Design review of a minibinder against an Aeromonas DUF2384 protein

A phenylalanine stands out from one helix of the target, a DUF2384 domain-containing protein from Aeromonas, on a largely hydrophobic face bordered by charged residues. The starting design, a 66-residue minibinder, laid two helices across that face. All structures and binding outcomes here were computed, and none was measured.

Target sequence: MTGSRHLELIRIALRPLEKWGCTPIQQQNILQVPLAELEEYRGEEAVEAYLDEDQLLRVTIVLNIHFALVSAFRDQERTFSFMGKENHSAEFDGKTPLSLIESGDFENLVSVMTYTADLRGKLTA

Starting binder sequence: MTEEEREAYRKRFEEFMDEFEKLFKKRQKKGEISDRLKKKFEKFMKIVEENTEEWFDAFPEIFKNA

Each round mutated the baseline, meaning the best design so far. Mutations always refer to the binder, and because they came in threes, no outcome can be assigned to just one.

Round 1 combined F20R, F44H and E54D. F20 had rested on target L57, T60 and M113, F44 on target N64, M113, T114 and A117, and E54 on target R120. The predicted binding outcome was a large loss against the baseline. R20 hydrogen-bonded to target N64 but left L57 and M113, H44 kept the old partners, and D54 formed a salt bridge with target R120. Making both central phenylalanines polar, one of them charged, probably cost more than the new bonds repaid.

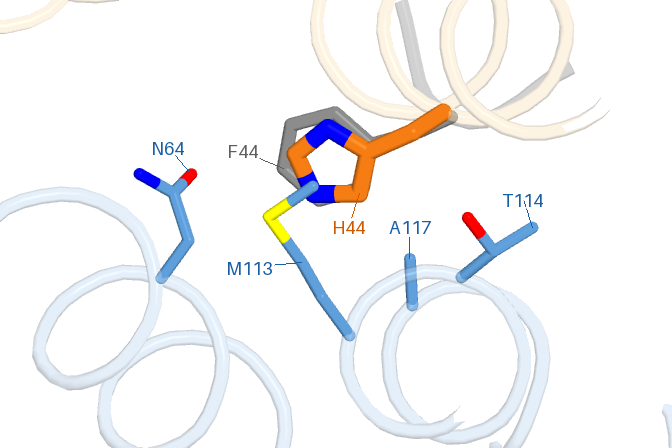
F44H beside target N64, M113, T114 and A117, with the old side chain gray, the new one orange and target residues blue. Dashes in these pictures mark polar contacts in a single prediction; the text counts only contacts that most of the models share.

Round 2 tried F20Y and F44Y at the same central positions, plus S34E, where the serine had grazed target E107. Binding-wise, the variant was predicted to be severely impaired. Y20 kept its partners, Y44 hydrogen-bonded to target N64 but lost T114, and E34 placed a negative charge near target E107. The added hydroxyls may have crowded the interface, with repulsion contributing.

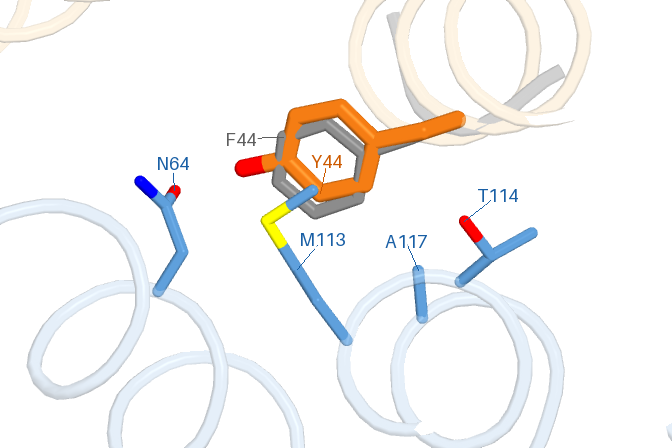
F44Y with target N64, M113, T114 and A117.

Round 3 made E54T, A58M and F63Y. E54 had touched target R120, A58 target V70, and F63 target E8, L9 and I12. The computed outcome for engagement of the target was essentially no change. T54 made only faint contact, M58 additionally reached target S71, and Y63 lost target L9, suggesting some latitude at this end of the second helix.

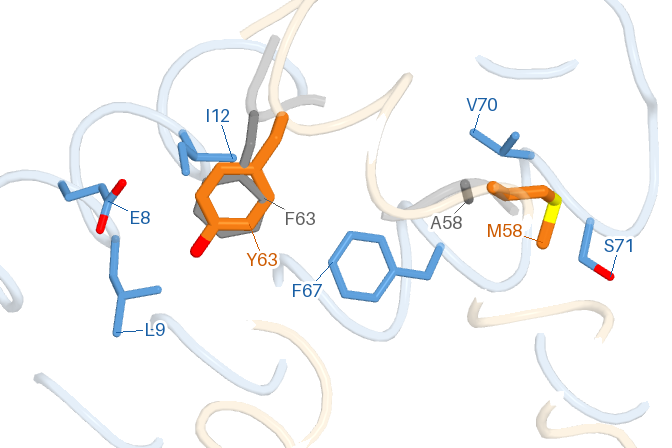
F63Y and A58M with target E8, L9, I12, F67, V70 and S71.

Round 4 introduced R27N, L37Y and E54W. R27 had paired with target D54 and leaned on F106, L37 had covered target F106, E107 and V110, and E54 had met target R120. The variant was expected to fall far short of the baseline in binding. It could not be placed reliably on the target, so removal of the salt bridge and crowding by larger rings remain only possible causes.

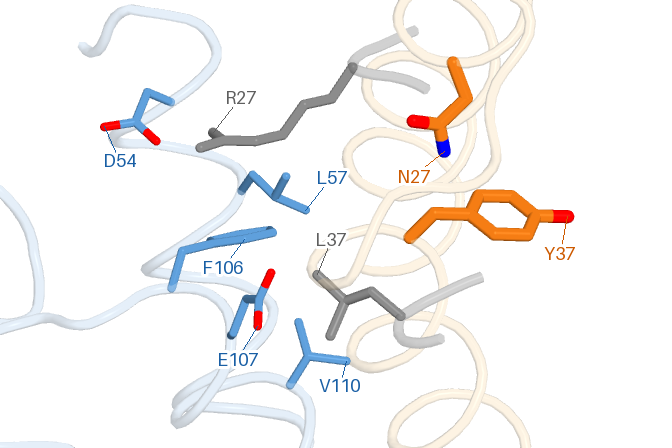
L37Y and R27N laid onto the earlier design's pose, with target D54, L57, F106, E107 and V110.

Round 5 brought E15R, N51K and A58G. E15 had formed a salt bridge with target R5, N51 a hydrogen bond with target R120, and A58 a contact with target V70. In the model, these mutations left the binder no better or worse at binding. R15 of the binder now faced a like charge, while K51 and G58 hardly reached the target. Binder E19 took over the bridge to target R5, perhaps compensating.

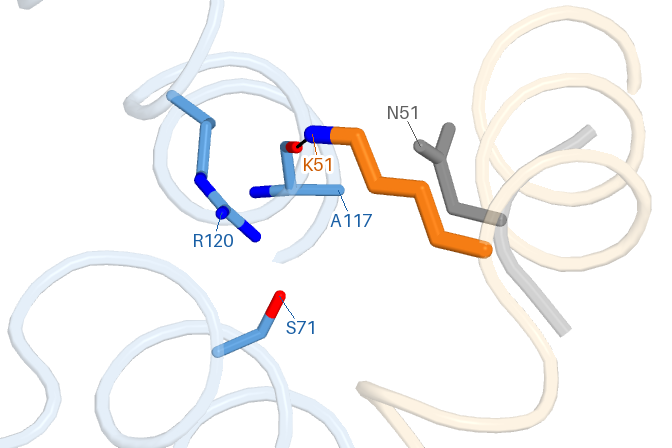
N51K near target S71, A117 and R120.

Round 6 tested R36S, E54R and F63L. R36 had paired with target E107, E54 had touched target R120, and F63 had lain against target E8, L9 and I12. The predicted result was a wash. S36 lost its contact, R54 sat near target R74 and R120, and binder L63 only brushed target I12. These peripheral interactions apparently carried little weight.

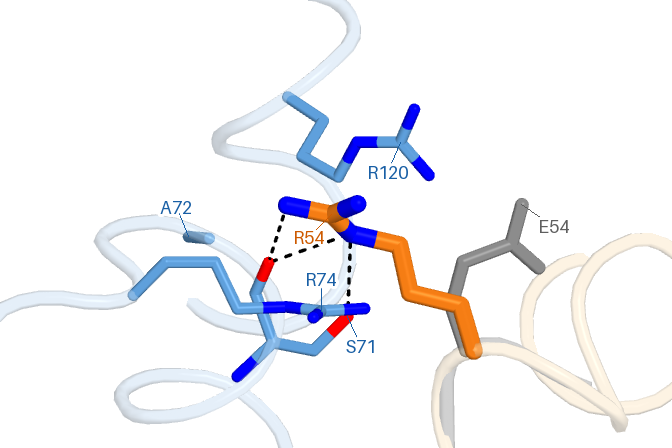
E54R near target S71, A72, R74 and R120.

Round 7 combined F20H, E32G and W55F. F20 had rested on target L57, T60 and M113, loop residue E32 had no lasting partner, and W55 had covered target F67, A68 and A117. Predicted binding was improved, and all three mutations entered the baseline. H20 hydrogen-bonded to target T60 and N64 while touching I61 and M113. F55 retained target A68 and A117, G32 stayed clear, and binder F41 gained target M113. Smaller side chains at 20 and 55 may have let the helices settle more comfortably.

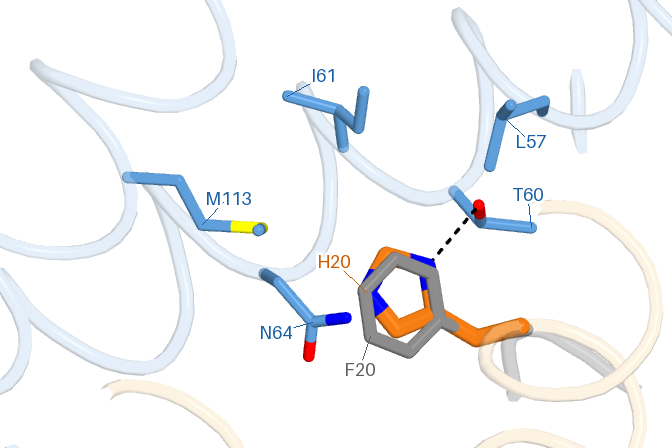
F20H with target L57, T60, I61, N64 and M113.

Round 8 made M17Q, I47L and P60I. M17 had touched target N64, I47 had met target A117 and D118, and P60 had no regular contact. The modelled outcome for target engagement was an improvement, and these mutations were also carried forward. Q17 hydrogen-bonded to target N64 as H20 gave up that bond, L47 kept the same partners, and binder F55 gained target F67 and S71. An amide suits an asparagine partner, and although binder I60 made no lasting contact, removing proline may have steadied the second helix.

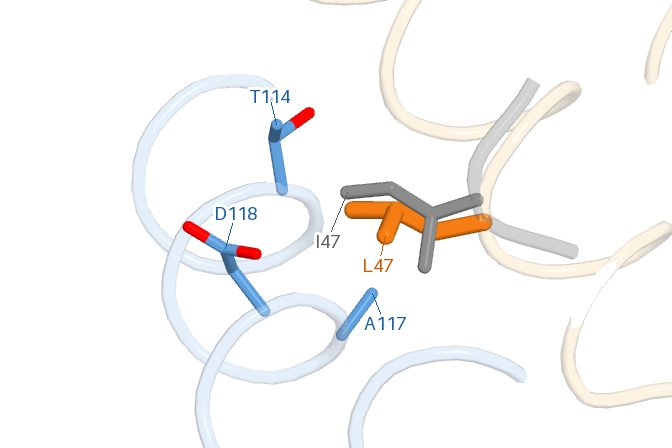
I47L with target T114, A117 and D118.

Round 9 tried F16W, L23E and I62S. F16 had nestled among target L9, T60, L63 and F67, and L23 against target E53, L56 and L57. I62 had touched target I12, with a backbone hydrogen bond to target R15. The variant was expected to bind less well than the baseline. W16 added target N64, and S62 shifted to target F67. E23 lost target L57 and brought its charge near E53, which also lost its bridge to binder K26. An acid on this hydrophobic, acid-edged patch was a plausible cause.

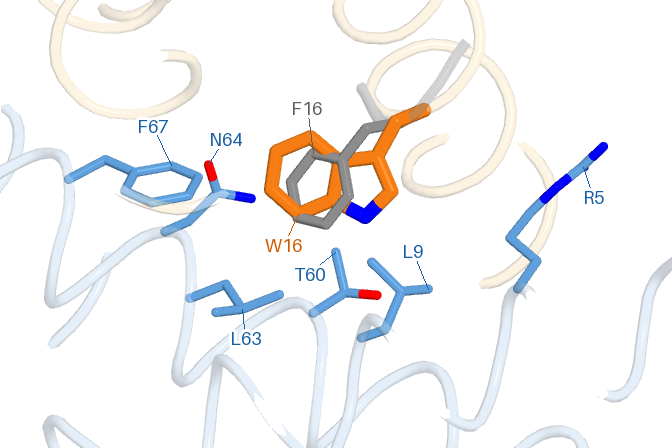
F16W with target R5, L9, T60, L63, N64 and F67.

Round 10 introduced R12Q, E54D and I62E. R12 had paired with target E8, E54 had bridged to target R120 and touched S71, and I62 had met target I12 and R15. In the model, binding appeared about the same. Q12 lost its bridge and binder D54 kept its own, while E62 paired with target R15 and hydrogen-bonded to H66. One peripheral charge pair may simply have replaced another.

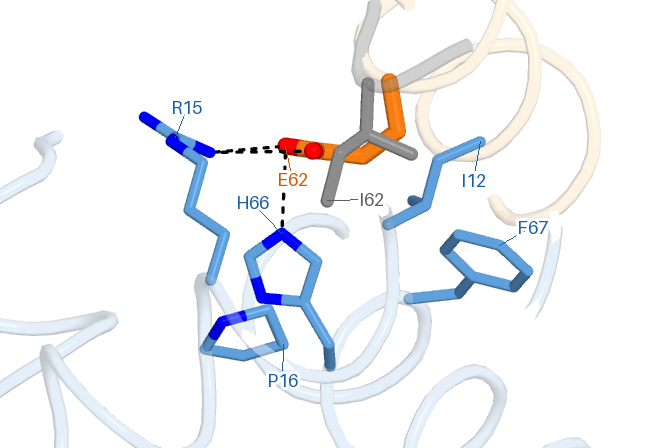
I62E with target I12, R15, P16, H66 and F67.

Round 11 brought E15S, L37E and K40F. E15 had by now only skimmed target R5, L37 had covered target F106, E107 and V110, and K40 had hydrogen-bonded to target S111 and, through backbone, T114. The predicted binding outcome was level with the baseline. S15 had no partner, and E37 lost target V110 but hydrogen-bonded to the backbone of E107 despite their like charges. F40 spread over target V110, S111 and T114, possibly replacing the leucine's hydrophobic cover.

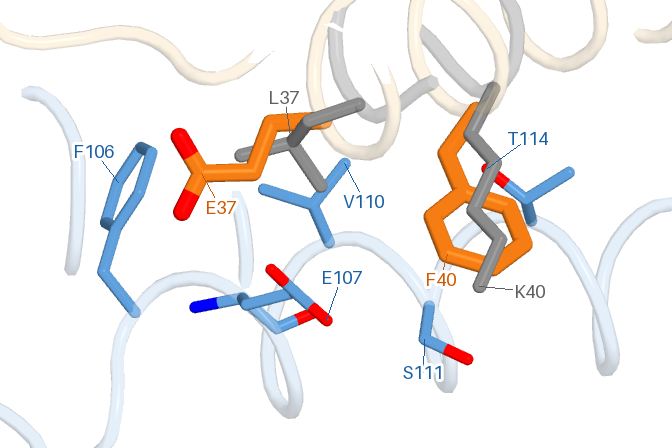
L37E and K40F with target F106, E107, V110, S111 and T114.

Round 12 tested L37A, E54D and I62L. L37 had lain on the target's F106 patch, E54 against target S71 and R120, and I62 against target I12 and R15. Binding-wise, the variant was predicted to be unchanged. A37 made little contact, binder D54 held target R120, and L62 touched target I12, H66 and F67. Binder S34 gained hydrogen bonds to target E107, and leucine at 37 seemed dispensable.

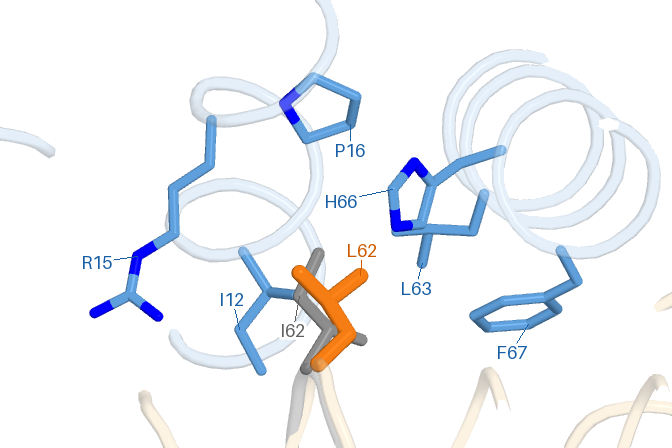
I62L with target I12, R15, P16, L63, H66 and F67.

Round 13 combined R12K, E19I and F24D. R12 had paired with target E8, E19 had paired with target R5 and touched L56, and F24 had rested on target F106. The computed outcome for engagement was a heavy loss. No dependable bound arrangement emerged, so the cause was uncertain, though aspartate is a poor match for an aromatic surface and isoleucine cannot sustain a salt bridge.

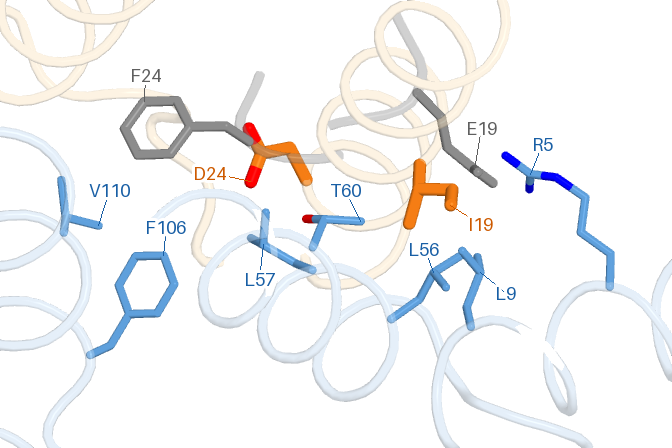
F24D and E19I laid onto the earlier design's pose, with target R5, L9, L56, L57, T60, F106 and V110.

Round 14 made K30L, F55L and E61L. K30 had paired with target E53, F55 had covered target F67, A68, S71 and A117, and E61 had grazed target V70 and Q76. The variant was expected to roughly equal the baseline in binding. L30 lost its partner, L61 remained marginal, and L55 kept target F67 and A68, suggesting that a moderate hydrophobic side chain sufficed there.

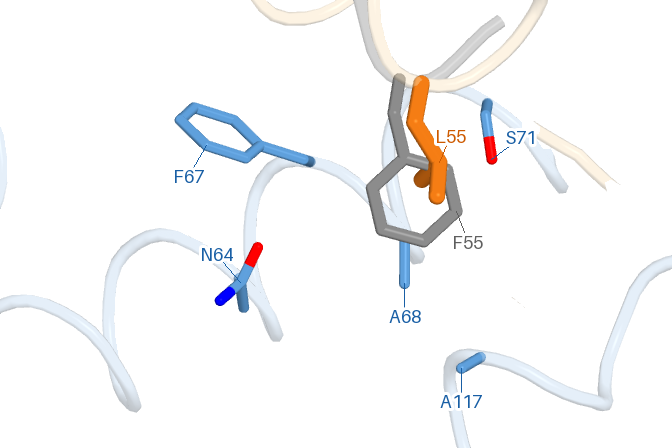
F55L with target N64, F67, A68, S71 and A117.

Round 15 tried E54N, F59I and E61K. E54 had engaged target S71 and R120, F59 had leaned on target F67, and E61 had scarcely reached the target. In the model, the binder came out worse at binding. N54 lost the salt bridge, I59 still touched target F67, and K61 remained marginal. The contacts did not clearly explain the loss, since earlier variants had tolerated a missing acid at 54, but isoleucine may have covered F67 less well than a ring.

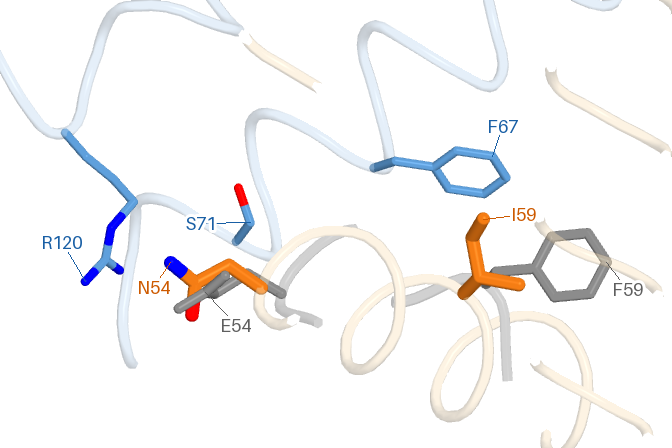
E54N and F59I with target F67, S71 and R120.

Round 16 introduced E15D, H20L and E54D. E15 had skimmed target R5, H20 had hydrogen-bonded to target T60 and touched I61 and M113, and E54 had met target S71 and R120. The predicted outcome was a wash. D15 had no partner, binder D54 kept its bridge, and L20 merely rested on target T60. Compact size at 20 therefore probably mattered more than the histidine's hydrogen bond.

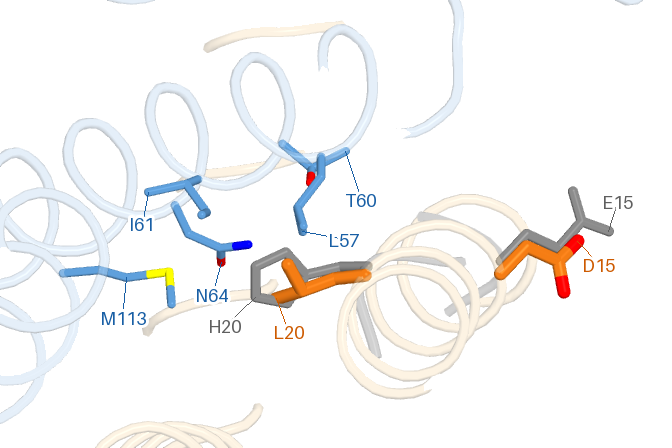
H20L and E15D, with target L57, T60, I61, N64 and M113.

Round 17 brought L47K, E54Q and N65G. L47 had touched target A117 and D118, E54 had engaged target S71 and R120, and N65 had made a backbone hydrogen bond to target R15. Modelled binding was about unchanged. K47 kept both contacts and added a bridge to target D118, Q54 stayed in place without its bridge, and G65 hardly touched the target. Gains and losses at the edge may have cancelled.

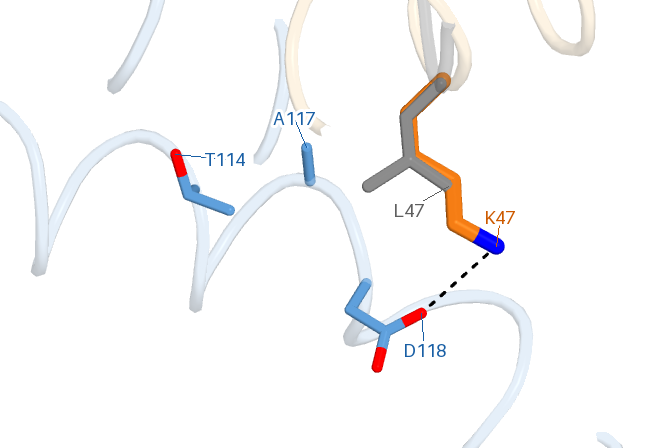
L47K with target T114, A117 and D118.

The best design was the round 8 variant, carrying M17Q, F20H, E32G, I47L, W55F and P60I. It was predicted to bind far better than the start, with a confidently modelled interface.

Final binder sequence: MTEEEREAYRKRFEEFQDEHEKLFKKRQKKGGISDRLKKKFEKFMKLVEENTEEFFDAFIEIFKNA

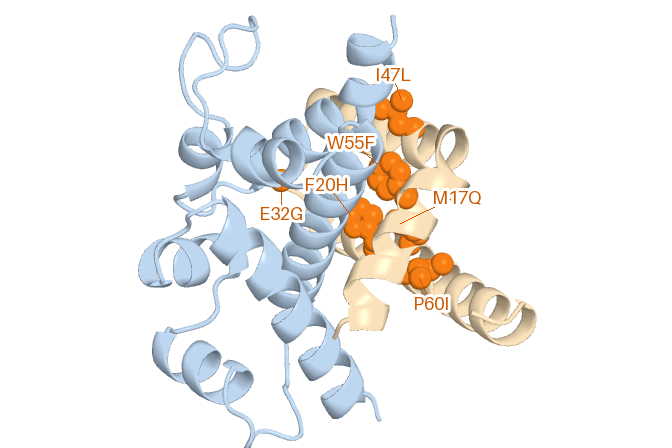
The final complex, with the target pale blue, the binder pale orange and side chains that differ from the start as orange spheres.

The predictions favor a hydrophobic core on the binder: F16 and F59 at target F67, L23 at target L56 and L57, F24 at target F106, and F44 across target M113 to A117. Every variant replacing one of these lost predicted binding, though always alongside other mutations. They also favor a compact histidine or leucine at 20, phenylalanine or leucine at 55, glutamine at 17 facing target N64, and a second helix without proline at 60. The salt bridges from binder E19 and R27 are prudent to keep, whereas those from 12, 15, 30, 36 and 54 appeared expendable. The choices to avoid, on these predictions, are arginine or tyrosine at 20, polar rings at 44, acids at 23 or 24, and possibly large rings at 37 and 54.